Client: What surface does this minibinder cover?

Consultant: A patch of helices and loops, with hydrophobic and charged side chains, on a Wallemia manganese/iron superoxide dismutase C-terminal domain-containing protein. All structures and binding effects here are computed, not measured.

Client: The target sequence is: MLRAGLSRLSGVRQYHSVPASKFNVDKGLAGFMSPKTLQIVSQQWQEGLLNRLNDLVRDTELENLSVVQTVINSATNRQNVLAFNYASEALNNSFFLSNLTQTSEPQDPRGYLVSQLEKSFGSLEGFKSQFGAAASALTGSGYVWLVSDSSRTLGIVTTYGAGTVLVRSRQQRGLWSNFSLDKAGMSSNSTLEKSGKPLSSPSHTTHASPAAHAPSQSREYSTLNQETRALAETGDVLTPLLCLSVSERCYMNDFGVWGREEYIKEFWKVVDWAKVEEAYSKLIAKRVHV

The starting binder is: MRDINPWQFNVVLPKAIKRGNFPEDVREKLEEIYEALDEALQEKEPWDLVWSDEEYKIAAKFKKLAEENPDDKELQELYRILFEED

This is the structural model for those sequences.
Amino acid sequence: MLRAGLSRLSGVRQYHSVPASKFNVDKGLAGFMSPKTLQIVSQQWQEGLLNRLNDLVRDTELENLSVVQTVINSATNRQNVLAFNYASEALNNSFFLSNLTQTSEPQDPRGYLVSQLEKSFGSLEGFKSQFGAAASALTGSGYVWLVSDSSRTLGIVTTYGAGTVLVRSRQQRGLWSNFSLDKAGMSSNSTLEKSGKPLSSPSHTTHASPAAHAPSQSREYSTLNQETRALAETGDVLTPLLCLSVSERCYMNDFGVWGREEYIKEFWKVVDWAKVEEAYSKLIAKRVHV
Amino acid sequence: MRDINPWQFNVVLPKAIKRGNFPEDVREKLEEIYEALDEALQEKEPWDLVWSDEEYKIAAKFKKLAEENPDDKELQELYRILFEED
Repeated sequence: MLRAGLSRLSGVRQYHSVPASKFNVDKGLAGFMSPKTLQIVSQQWQEGLLNRLNDLVRDTELENLSVVQTVINSATNRQNVLAFNYASEALNNSFFLSNLTQTSEPQDPRGYLVSQLEKSFGSLEGFKSQFGAAASALTGSGYVWLVSDSSRTLGIVTTYGAGTVLVRSRQQRGLWSNFSLDKAGMSSNSTLEKSGKPLSSPSHTTHASPAAHAPSQSREYSTLNQETRALAETGDVLTPLLCLSVSERCYMNDFGVWGREEYIKEFWKVVDWAKVEEAYSKLIAKRVHV
Repeated sequence: MRDINPWQFNVVLPKAIKRGNFPEDVREKLEEIYEALDEALQEKEPWDLVWSDEEYKIAAKFKKLAEENPDDKELQELYRILFEED
């Protein structure tokens, strides 16, 4: 508990553990994951990530943060790269699993989400085709995401390894062609926003990420440090609505080393579209504003 | 308005309270806002980035604090960093 009158104490949180599964793991996810694969992905892998994260954050400034807070806090500090990797992978895996269902209902999305998918991708089948193509094109392990930008436009993005859509500096370039880039990056004055990886109309991606050689004189009288600004400016441009893990642990046992395409086809049968649509409806109904 | 999520607000606020140069009465109100937000987020699913009604009301208290203290340059800068587009 945060103590009254002490302005520097953070909240106290226990070690991270894998929550009770929403699945009957012994049943698997019909056609998508065998019981063995679901046990590995939802329990063994997740427990391994969280145990390693717990060991890394002990006696550090990251101790007692939630997994999300750890991702945000660690994203800008290279000394925290392992903690970021474990926290980000744990969060991504949890999000992936949270949008899956063991039932066959509902089978397809309805309502406003479908209208917006059709607007952005031509059709629901066009969306599934483009999402699947992005997943097939990923080299190595990663995630494919359905996201919403600040204008509530839907898009498909990819991340490699521990990359995440949660933190702008860790959003990797990929298949962003269906975004409205005018809104997502145009208003930013941050050097990272202007320098080439943002969602704004990219100039070119052939050079290394611009090391923001930030001007030395951005503030003359503020006592807020650059870390505070950097953390606020890591802010999300993208809100995730659905993701698919294309990590080999998810498909190799059931589909073989070349089975990614079959795995992707089975994904659509187990998506909890009601949950995805509910999340989108909440997003478009609510904004932080003055 | 900047499209931050409640977890980012929660991460920035305690660092700003610790390092910022605020009058004691403003600092105490910022600490109350942080405590309320941190409590609300303990109940939140870790992947949920959408502002709840409770979290939105807490952010509104922060905005009100900034409005009530137009002379506090540090607080105005913090509000700008968190919620205004650049």

What happens with V11S? This valine in the binder's first helix rests against target Q69, I72 and L231.

Consultant: It is predicted to be neutral, so the starting design remains the baseline. Serine only grazes those residues and target N73, and the binder shifts, suggesting the valine's packing is dispensable here.

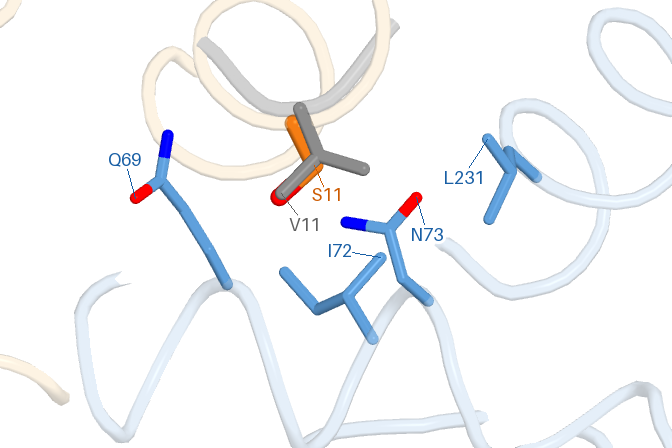
V11S beside target Q69, I72, N73 and L231, with the old side chain gray, the new one orange and target residues blue. Only one of the repeated predictions is pictured each time, with dashes for its possible hydrogen bonds; the description keeps to bonds found in a majority of the models.

Client: And D3H? The aspartate touches target S150 and forms a salt bridge with R152.

Consultant: Expected affinity is about the same, and the baseline stays. Histidine merely brushes target D236, so that salt bridge seems to matter little.

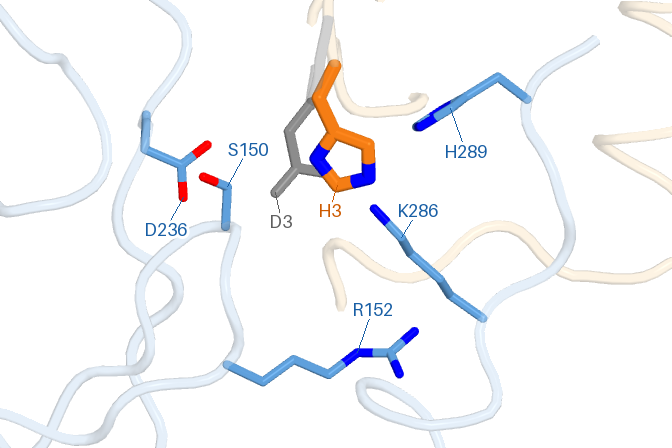
D3H near target S150, R152 and D236.

Client: V50A trims a loop residue lying against target K282 and L283. Does that matter?

Consultant: The candidate comes out level in the prediction and isn't kept. Alanine still meets K282, so the L283 contact appears expendable.

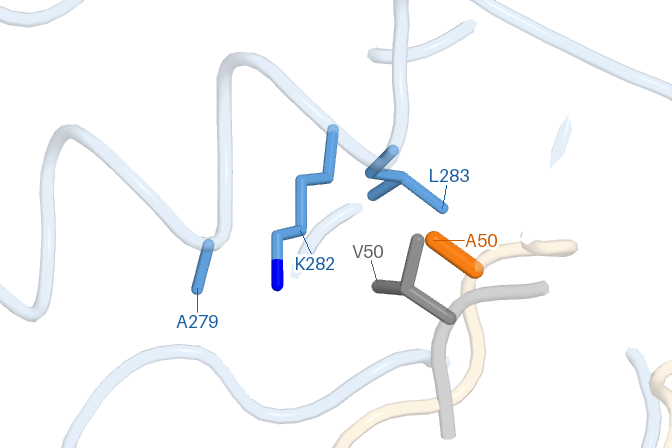
V50A with target A279, K282 and L283.

Client: What about N10L/V12T? Binder N10 hydrogen-bonds to target Q69, and V12 sits against target L231 and A232.

Consultant: The pair is expected to enhance affinity and becomes the baseline. Leucine lies against Q69, threonine makes only light contact, and binder W47 gains target V165 and L166. Better seating of that loop may contribute, but neither mutation can be credited alone.

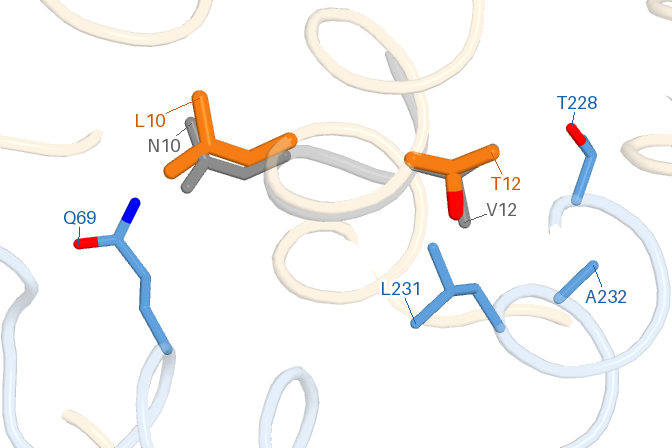
N10L/V12T with target Q69, T228, L231 and A232.

Client: How does W7F/V11S/P14W/W47F fare? Binder W7 touches target V68 and I72, V11 meets target Q69, I72, N73 and L231, and P14 has no stable partner. Binder W47 occupies a hydrophobic target pocket, hydrogen-bonding to the backbone of its L91.

Consultant: It comes out ahead in the prediction, and all four mutations carry forward. In a shifted pose, F7 keeps V68, S11 hydrogen-bonds to Q69 and N73, and W14 reaches target E61, L65 and N73. F47 sits among target L91, F95, W145, L166 and P240. Binder R19 and E45 gain salt bridges to target E61 and K275. The added tryptophan surface and polar pairing plausibly help, though their shares are unknown.

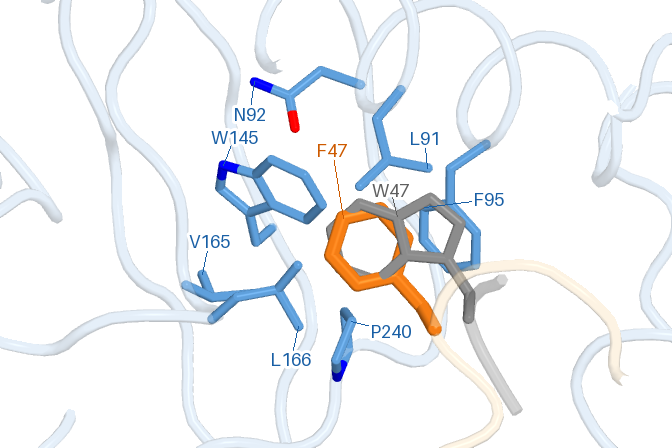
W47F among target L91, F95, W145, L166 and P240.

Client: And I4V/E43Q? Binder I4 touches target A232, while E43 has no lasting contact.

Consultant: This is predicted to be strongly deleterious, so the baseline holds. No reliable bound arrangement emerges, leaving no contacts to explain why such conservative mutations cost so much.

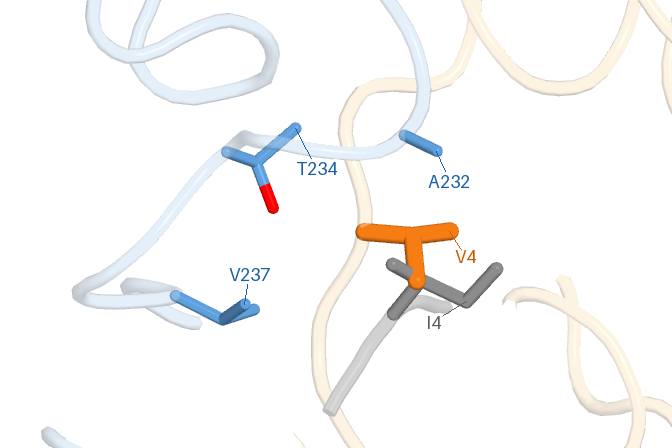
I4V laid onto the baseline pose, near target A232, T234 and V237.

Client: What of D3T/D48S/Y56L/D86E? Binder D3 skims target S150 and V237, D48 pairs with target K282, Y56 touches target H289, and D86 has no steady partner.

Consultant: It is expected to reduce affinity sharply and is dropped. Again the binder cannot be placed with confidence. Losing the D48 salt bridge is one possible cause among several.

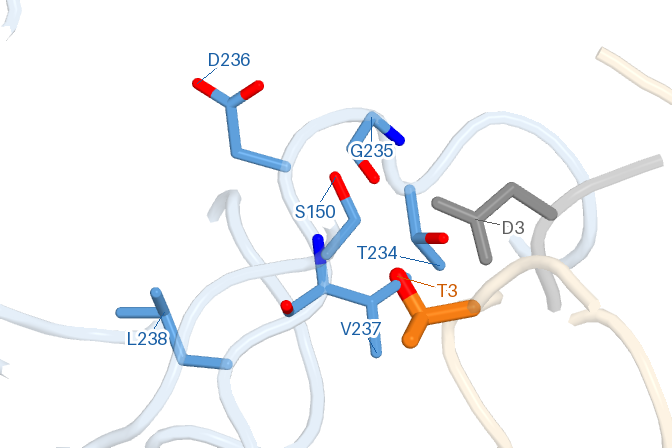
D3T laid onto the baseline pose, near target S150, D236 and V237.

Client: F47Y adds a hydroxyl to the ring surrounded by target L91, F95, W145, L166 and P240. What follows?

Consultant: The mutation is computed to be favorable and joins the baseline. Tyrosine retains that packing and hydrogen-bonds to target N92 and T164. A hydroxyl in a hydrophobic pocket needs partners to repay the loss of water, and this one apparently finds them. As the only mutation, it earns the credit.

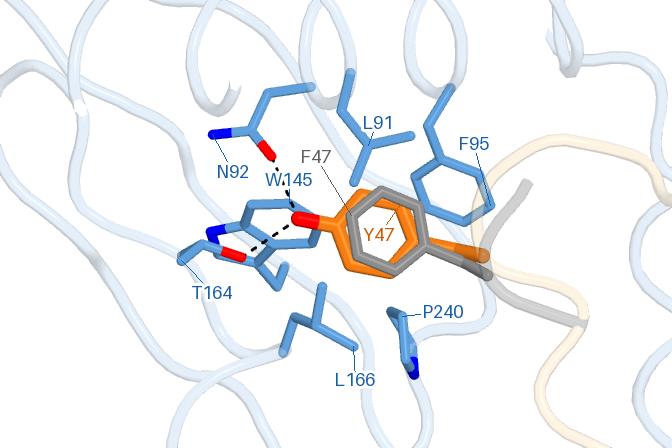
F47Y among target L91, N92, F95, W145, T164, L166 and P240.

Client: And S11Y/W14Y? The serine hydrogen-bonds to target Q69 and N73, and the tryptophan covers target E61, L65 and N73.

Consultant: The candidate comes out far behind in the prediction and is set aside. Y11 touches target I72, N73 and A230 without those hydrogen bonds, Y14 makes only glancing contact, and binder R19 loses its salt bridge to target E61. Either mutation could be responsible.

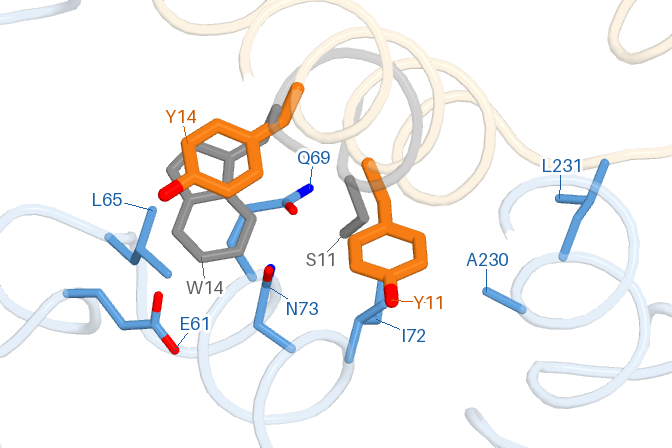
S11Y/W14Y with target E61, L65, Q69, I72 and N73.

Client: What about R2G/N5Y/D53A/K73R? Binder R2 sits near the like-charged target R229, N5 grazes target L166, and the other two lack stable contacts.

Consultant: Together they are predicted to be neutral, leaving the baseline unchanged. Glycine removes the charge, while Y5 meets target I72 and L166 and hydrogen-bonds to the latter's backbone. The contacts don't explain why these apparent gains bring no benefit.

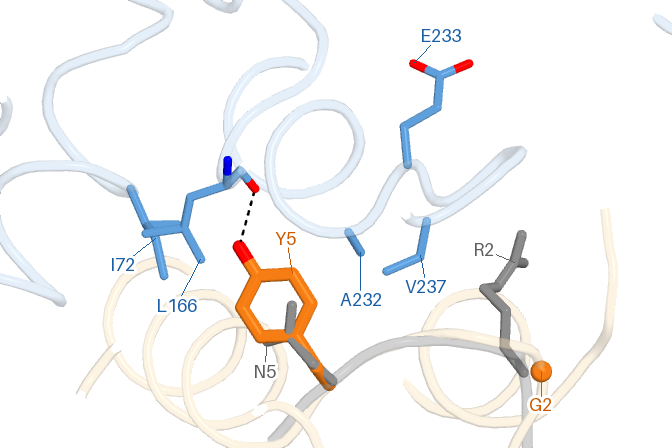
N5Y and R2G with target I72, L166, A232 and E233.

Client: How about F7K/E35N/E39T/D48P? Binder F7 touches target V68, E35 hydrogen-bonds to the backbone of target G5, E39 has no regular partner, and D48 pairs with target K282.

Consultant: That set is computed to be highly unfavorable and isn't kept. K7 still meets V68, N35 and T39 hold nothing steadily, and P48 touches target A279. Binder Y47 also loses its hydrogen bond to target N92. A charge against hydrophobic V68, the missing salt bridge or a proline-constrained loop could each hurt.

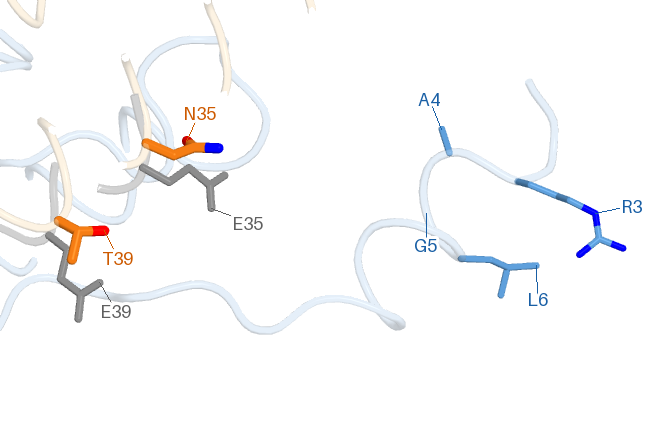
E35N and E39T near target R3, A4, G5 and L6.

Client: And K15T? The lysine lies along target L231 and forms a salt bridge with E227.

Consultant: Predicted affinity hardly moves, so lysine stays. Threonine touches target E227, T228 and L231 and hydrogen-bonds to N73, while binder S11 loses its bond to target Q69. The exchanges may simply cancel.

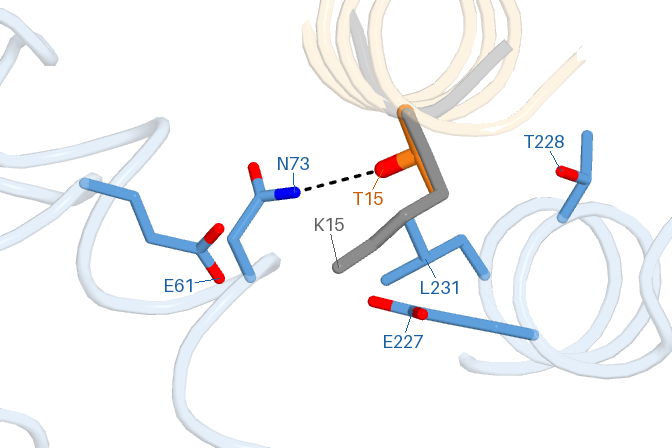
K15T with target N73, E227, T228 and L231.

Client: What does S11F/E85Y do? Binder S11 bonds to target Q69 and N73, whereas E85 has no consistent contact.

Consultant: It is expected to reduce affinity, and the baseline stands. F11 leans on target I72, N73 and L231, and Y85 remains unengaged. Losing serine's hydrogen bonds is the likelier cause, though it isn't isolated.

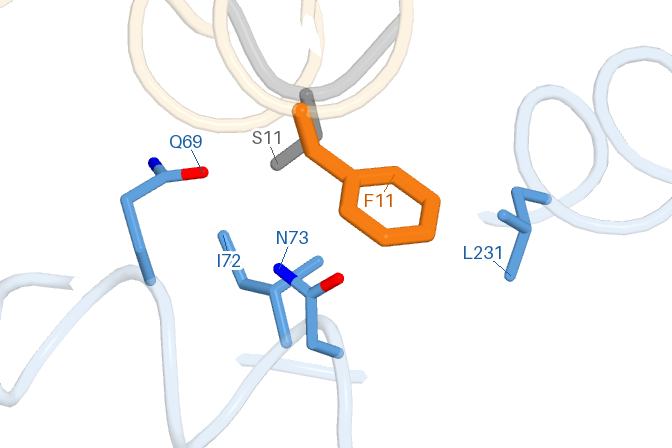
S11F beside target Q69, I72, N73 and L231.

Client: And S11V/A16T/E35M/Y47T? Binder S11 has those same bonds, A16 skims target L224 and T228, and E35 holds target G5. Y47 fills the pocket, bonded to target N92 and T164.

Consultant: The prediction puts it far behind, so it is discarded. V11 packs without the hydrogen bonds, T16 meets L224, and M35 lets go of G5. T47 reaches only target F95 and P240. The largely emptied pocket probably hurts, although the other mutations may contribute.

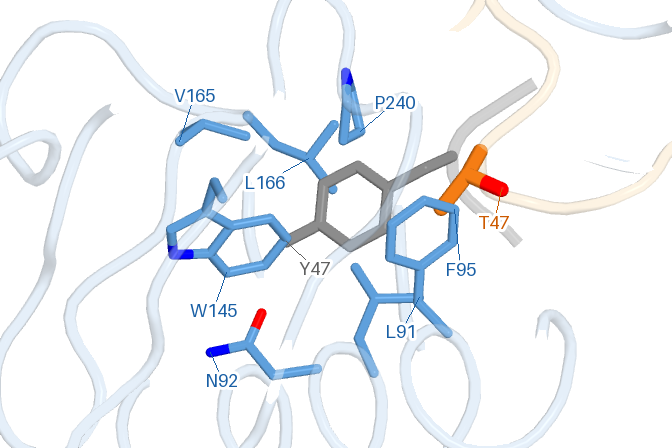
Y47T among target L91, N92, F95, W145, L166 and P240.

Client: What about K18Y/Y34N? Binder K18 has no stable partner, and Y34 just brushes target L65.

Consultant: The pair is predicted to be deleterious and isn't adopted. Y18 scarcely reaches target E61, and N34 makes no lasting contact. Binder S11 loses its bond to target Q69, and E35 its packing against target G5, so the effect may be indirect.

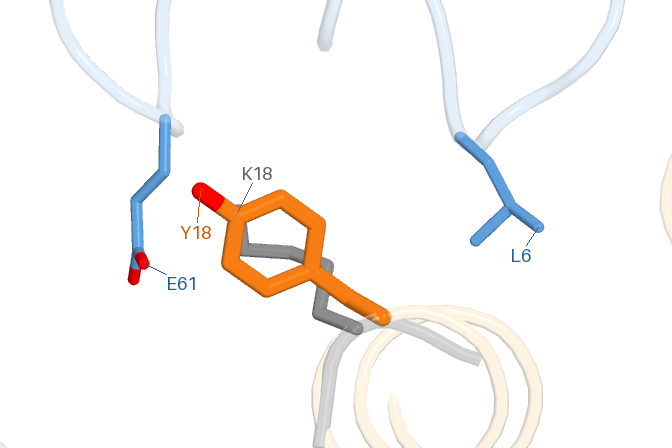
K18Y near target L6 and E61.

Client: Which design is best overall?

Consultant: The one carrying W7F/N10L/S11/V12T/P14W/W47Y, with that serine coming from V11S. It comes out far ahead of the start in the prediction, with a confidently modelled interface.

Its sequence is: MRDINPFQFLSTLWKAIKRGNFPEDVREKLEEIYEALDEALQEKEPYDLVWSDEEYKIAAKFKKLAEENPDDKELQELYRILFEED

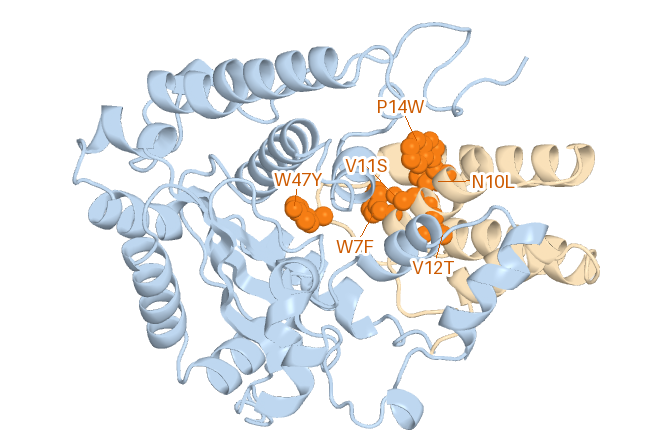
The final complex, with the target pale blue, the binder pale orange and side chains that differ from the start as orange spheres.

Client: So what does this target want from a binder?

Consultant: Most clearly, the predictions favor tyrosine at binder position 47, filling the hydrophobic pocket and hydrogen-bonding to target N92 and T164. Along the first helix, they favor hydrophobic residues at 7 and 10, a small polar serine at 11 facing target Q69 and N73, and tryptophan at 14 over target E61 and L65. An acid at binder position 48 suits target K282. These latter preferences are inferred from combined mutations, and V11S alone is predicted neutral in the starting design.

Once this arrangement is in place, the predictions disfavor candidates with an aromatic or valine at 11, a small residue at 47, lysine at 7 or no acid at 48. Extra contacts alone don't guarantee a predicted gain.